User: A glycine in one of the target's helices, with no side chain to cover it, lies against a phenylalanine from a nanobody. The target is a DUF2489 domain-containing protein from Chloroflexota, possibly just one domain of it.

Target sequence: MTDHILKEIEKIGGWAEELIHKTQDMQQDDAQQVYAAAEELYHVWQTILNTEQLTPDEAIQAMKELRRPLNTISGFTHPHVVSQYENIPDDIQKLYQRIQSSSARLVNEMMDALGI

Starting nanobody: QVQLVETGGGLVQAGGSLRLSCAASGNISSSSAMGWFRQAPGKQRELVAAINVFQTARYADSVKGRFTISRDNTKGSVYLQMNSLKPEDTAVYYCAALKLRGPDYIVLYWGRGTQVTVSS

How do the two meet?

Model: The structures and binding effects discussed here all come from computation, and none is an experimental measurement. Numbering runs sequentially along each chain, without an antibody scheme. The glycine is target G13, part of a helical surface. From CDR2, binder F54 lies against it, V53 rests on target Y42, and R58 pairs with target E17. CDR3 reaches target H21, Q32 and Y35. Each round mutates the incumbent, the best design so far, and is compared with it.

User: Round 1 is V53G/T56I in CDR2. What happens?

Model: V53 rests on target Y42, while T56 has no steady partner. The pair is predicted to diminish binding sharply, and no reliable pose emerges. Glycine removes the side chain against the tyrosine and loosens the backbone, which may matter, but T56I could also contribute. The starting design stays.

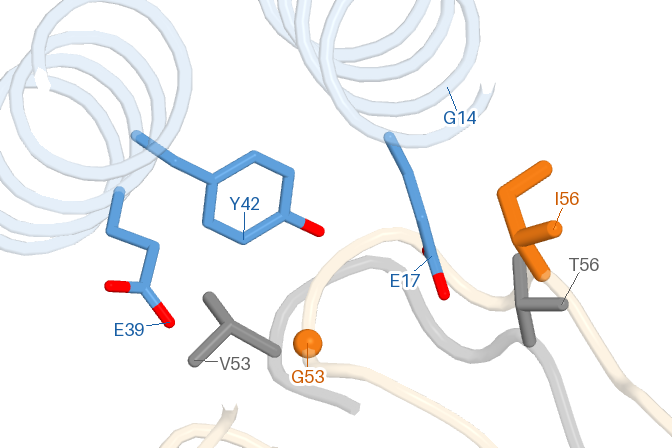
V53G/T56I near target E17, E39 and Y42, with old side chains gray, new ones orange and target residues blue. The close-ups each come from a single predicted structure, whose polar contacts are dashed; the text goes by what most predictions agree on, which may be fewer bonds.

User: How about N52Q/L100F in round 2?

Model: N52 grazes target E17 and Y35. L100 packs against Y35, and its backbone hydrogen-bonds to target Q32. Predicted binding is greatly reduced, with no dependable placement of the nanobody. Both replacements are larger, so crowding around Y35 is one possibility.

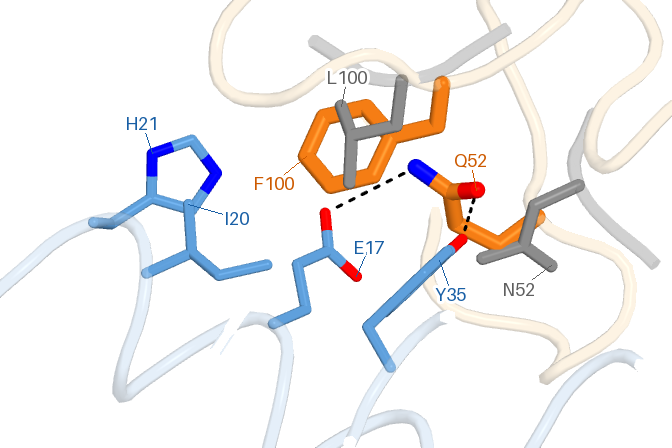
N52Q/L100F with target E17, I20, H21 and Y35.

User: Round 3 tries F54N/R58G.

Model: F54 nestles among target E10, G13, Y35, A38, E39 and Y42, and R58 forms a salt bridge with E17. These mutations are predicted to diminish binding severely, leaving the pose uncertain. Giving up a broad nonpolar surface and a charge pair together is plausibly too costly.

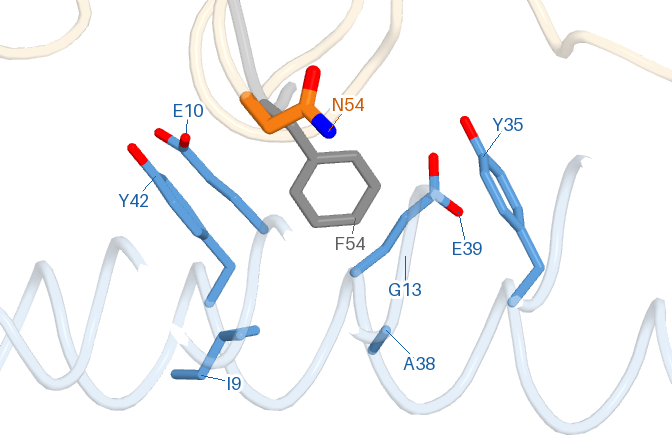
F54N, overlaid on the incumbent's pose, among target G13, Y35, A38 and Y42.

User: What does V53L/L100W do in round 4?

Model: V53 and L100 each lean on a target tyrosine, Y42 and Y35 respectively. Predicted binding is reduced by a wide margin, and no convincing complex forms. Both positions stay hydrophobic, so shape may be the difficulty, perhaps the bulk of tryptophan.

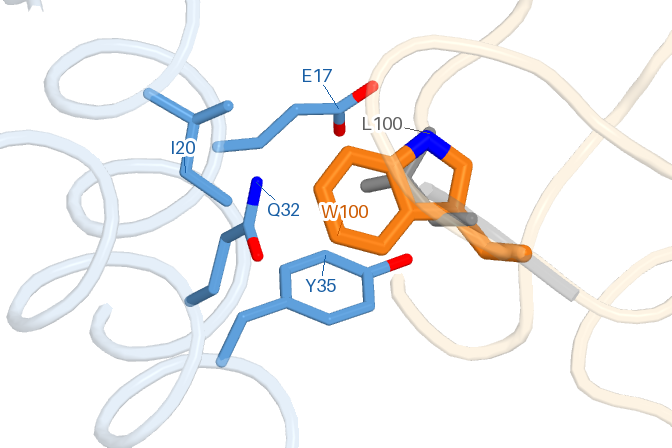
L100W beside target E17, I20, Q32 and Y35.

User: And F54R/P103A in round 5?

Model: F54 covers target G13 and A38, while P103 in CDR3 lies against target H21. Predicted binding is heavily reduced, without a trustworthy pose. Arginine might seem suited to the nearby glutamates, but it probably fills the space over those small residues poorly. Losing proline may also relax CDR3.

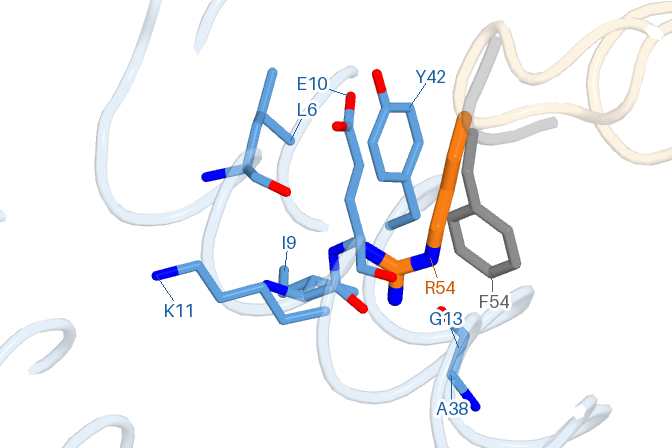
F54R, overlaid on the incumbent's pose, near target E10, G13, A38 and Y42.

User: Round 6 brings F54L/R101T.

Model: F54 sits between target G13 and the tyrosines, and R101 only brushes target Q32. The combination is predicted to diminish binding greatly, and the docking is unresolved. Leucine is nonpolar but lacks a flat ring, so hydrophobicity alone may not suffice, although R101T clouds that inference.

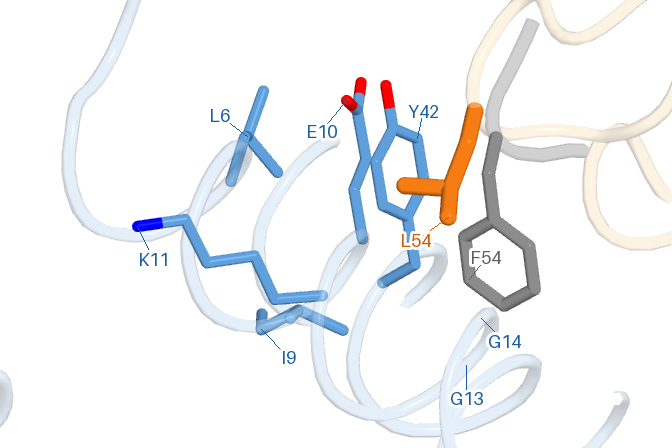
F54L, overlaid on the incumbent's pose, near target I9, E10, G13 and Y42.

User: What about S31Y/V53M in round 7?

Model: S31 in CDR1 skims target H43, and V53 contacts Y42. Predicted binding is essentially unchanged. Y31 finds no steady partner, while M53 spreads across target E39, Y42 and H43. Binder N52 and R58 gain hydrogen bonds to target E17 and H21, respectively. Position 53 seems to have room for a flexible hydrophobic chain, but the added contacts bring no net gain, and the incumbent stays.

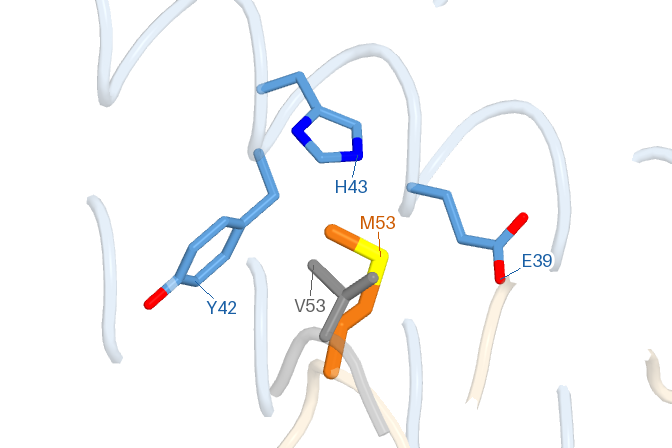
V53M with target E39, Y42 and H43.

User: Round 8 is F54Y/L100T.

Model: Both original residues touch target Y35, with F54 also covering G13 and L100 bonding to Q32 through its backbone. Predicted binding is strongly reduced, and no pose is credible. Tyrosine adds a hydroxyl that may be hard to accommodate, and threonine offers less nonpolar surface than leucine. Either could be responsible.

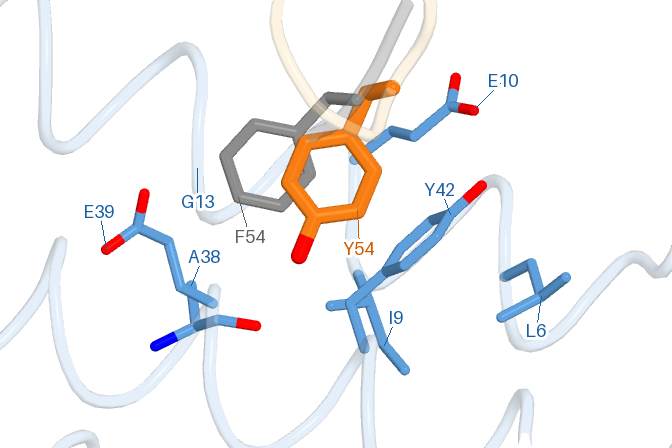
F54Y, overlaid on the incumbent's pose, near target I9, G13, A38 and Y42.

User: And S31Y/F54Y together in round 9?

Model: S31 lightly touches target H43, and F54 occupies the patch around G13. This pairing is predicted to diminish binding drastically, with no settled pose. Since S31Y was tolerated alongside V53M, suspicion falls on F54Y. The ring's tip may have no room or bonding partner for a hydroxyl.

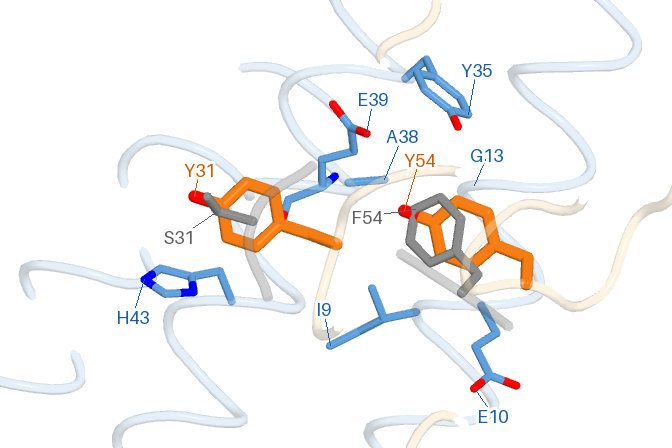
S31Y/F54Y with target G13, Y35, A38, E39 and H43.

User: Round 10 tries G102S/P103R in CDR3.

Model: The backbone of G102 hydrogen-bonds to target Q32, and P103 rests on H21. Predicted binding is reduced. S102 loses that bond and only grazes target I20, H21, Q28 and Q32. R103 packs on H21 and bonds to its backbone, while binder N73 meets target Q46. Glycine and proline may shape a turn that presents the backbone to Q32, and the new contacts apparently do not compensate.

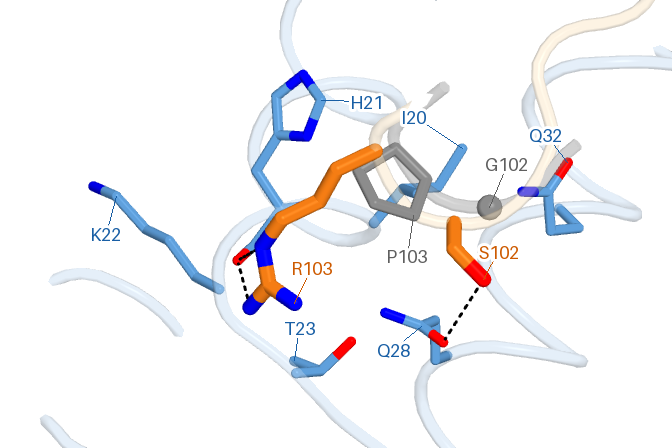
G102S/P103R near target I20, H21, Q28 and Q32.

User: What follows from F54I/P103W in round 11?

Model: F54 lies over target G13, and P103 against H21. Predicted binding is steeply reduced, and the nanobody has no reliable position. Branched isoleucine probably cannot reproduce the ring's fit, and tryptophan could disturb the CDR3 turn.

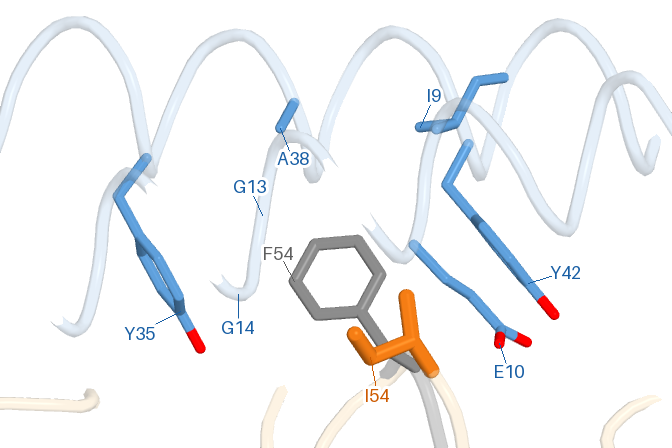
F54I, overlaid on the incumbent's pose, near target G13, Y35, A38 and Y42.

User: Round 12 pairs L100V/P103Y.

Model: L100 contacts target Q32 and Y35, and P103 contacts H21. The mutations are predicted to diminish binding substantially, with no persuasive pose. Valine may fall short of Y35, or the loop may depend on proline. The starting design is still the incumbent.

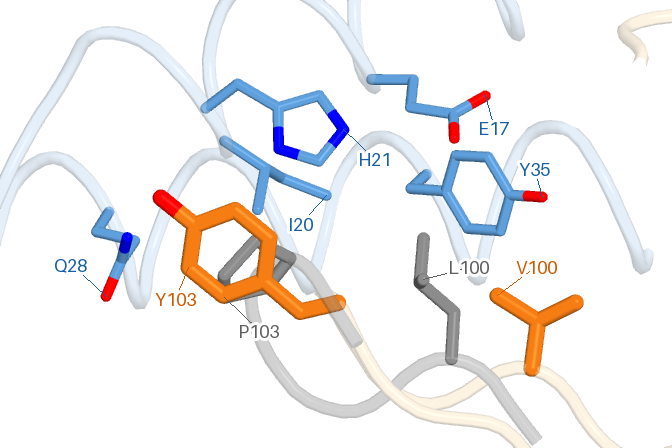
L100V/P103Y with target E17, H21, Q28 and Y35.

User: How does S31I/S32N fare in round 13?

Model: S31 skims target H43, and S32 has no lasting contact. The pair is predicted to boost binding and becomes the incumbent. I31 still only grazes H43, but N32 packs on target E39 and hydrogen-bonds to both E39 and H43. Asparagine reaches farther than serine and can donate and accept hydrogen bonds, making it the likelier contributor, though it is not tested alone. Elsewhere, binder N52 bonds to target E17, R58 to H21, and framework N73 to Y42.

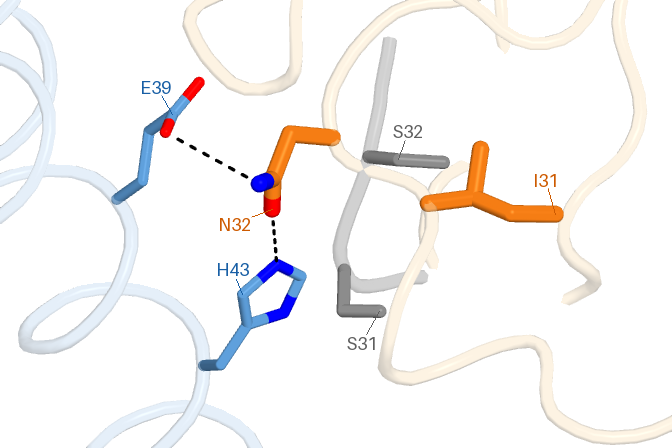
S31I/S32N beside target E39 and H43.

User: Round 14 adds T56Q/R101L to that design.

Model: T56 now brushes target E17, and R101 brushes Q32. Predicted binding is greatly reduced, and no dependable pose remains. Such light contacts do not explain so large a loss.

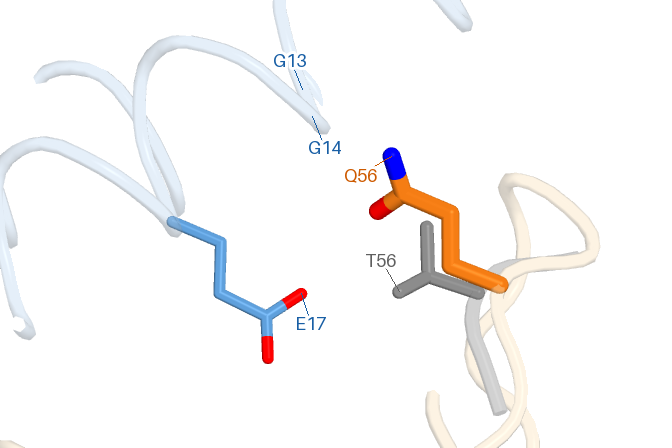
T56Q near target G13, G14 and E17.

User: And R58Q/L100V in round 15?

Model: R58 has its salt bridge to target E17 and a hydrogen bond to H21, while L100 engages Q32 and Y35. These mutations are predicted to diminish binding sharply, leaving the arrangement uncertain. Neutral glutamine cannot keep the charge pair, and valine shortens the reach toward Y35. Their separate costs are unknown.

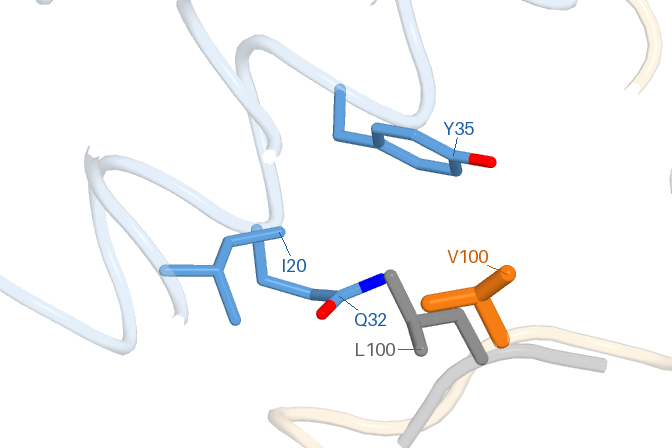
L100V with target I20, Q32 and Y35.

User: Round 16 is V53I/L108D.

Model: V53 rests on target Y42, and L108 in CDR3 has no steady target contact. Predicted binding is improved, and both mutations join the incumbent. I53 reaches H43 as well as Y42, D108 remains without a partner, and binder N32 loses its hydrogen bond to target E39. Isoleucine keeps valine's branching while adding a carbon, which may improve the fit. Methionine also reached H43 without a net gain, however, so that contact is not a sufficient explanation, and D108 may act indirectly.

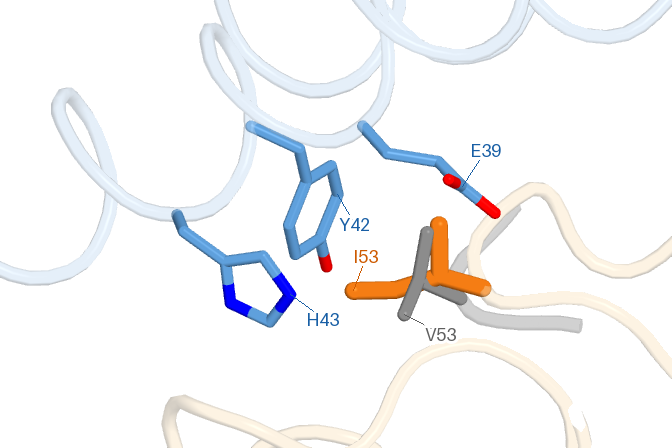
V53I against target E39, Y42 and H43.

User: What about K99R/D104E in round 17?

Model: Neither CDR3 residue touches the target steadily. The pair is predicted to boost binding and is carried forward. R99 and E104 make no steady target contacts either, and both keep the original charges. An effect on loop shape is conceivable, but the contacts do not account for the gain.

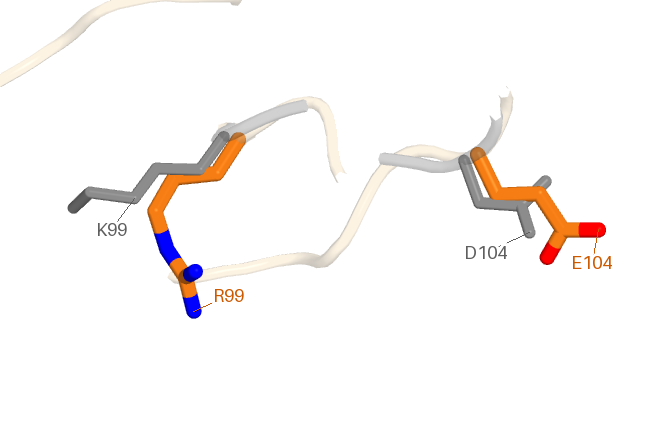
K99R/D104E, with no target residue near enough to draw.

User: Round 18 tries L100Y/G102F.

Model: Both original residues hydrogen-bond to target Q32 through their backbones, and L100 packs on Y35. Predicted binding is reduced. Y100 keeps Y35 and bonds to target H21, while F102 lies against I20, H21 and Q28, but both bonds to Q32 disappear. Binder N52 gains a bond to target E17, N73 packs on Y42, and R58 stops packing on H21. The rings probably shift the loop away from Q32, at a cost their contacts do not repay. The incumbent stays.

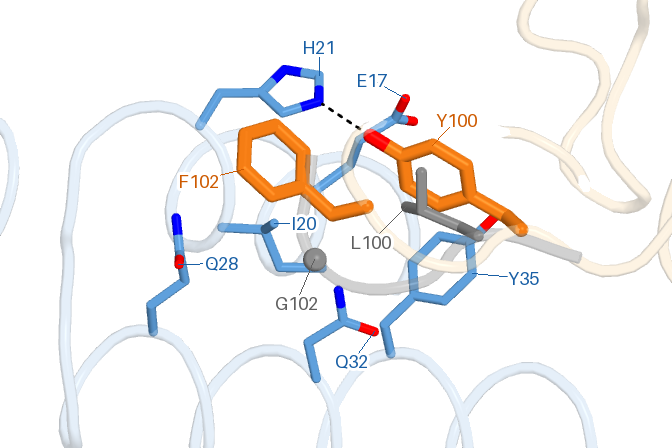
L100Y/G102F among target I20, H21, Q28, Q32 and Y35.

User: Which design is best overall?

Model: The round 17 design, carrying S31I/S32N/V53I/K99R/D104E/L108D. Its predicted binding is greatly improved over the start, and its interface is modelled with confidence.

Final nanobody: QVQLVETGGGLVQAGGSLRLSCAASGNISSINAMGWFRQAPGKQRELVAAINIFQTARYADSVKGRFTISRDNTKGSVYLQMNSLKPEDTAVYYCAALRLRGPEYIVDYWGRGTQVTVSS

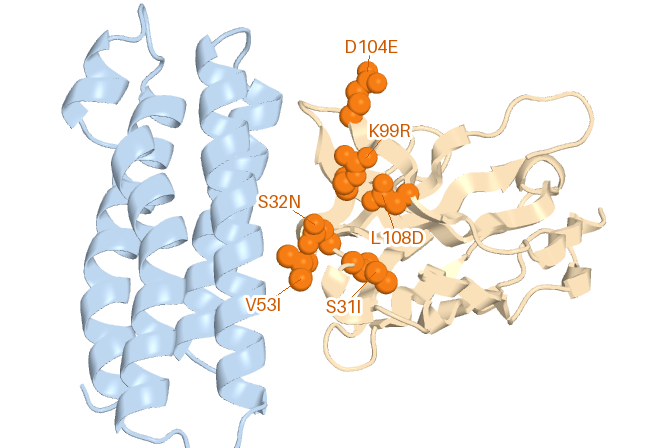
The final complex, with the target pale blue, the binder pale orange and side chains that differ from the start as orange spheres.

User: So what does this target want from a binder?

Model: The predictions favor phenylalanine at binder position 54, over target G13 and A38 and surrounded by I9, E10, Y35, E39 and Y42. Beside it, they favor a hydrophobic residue at 53 against target Y42, with isoleucine in the best design. R58 supplies a positive charge for target E17 and a hydrogen bond to H21. In CDR3, L100 packs on target Y35, and the backbones of L100 and G102 hold Q32.

Around that core, the best design uses small polar groups. Binder N32 and the backbone of S29 bond to target H43, N52 to Y35, and N73 to Y42.

The predictions argue against replacing F54, even with tyrosine, removing the charge at 58, resizing L100, or disturbing the G102 and P103 turn. Every mutation came in a pair, so these preferences are inferences. Extra contacts alone do not ensure better predicted binding, especially when the backbone bonds to Q32 are lost.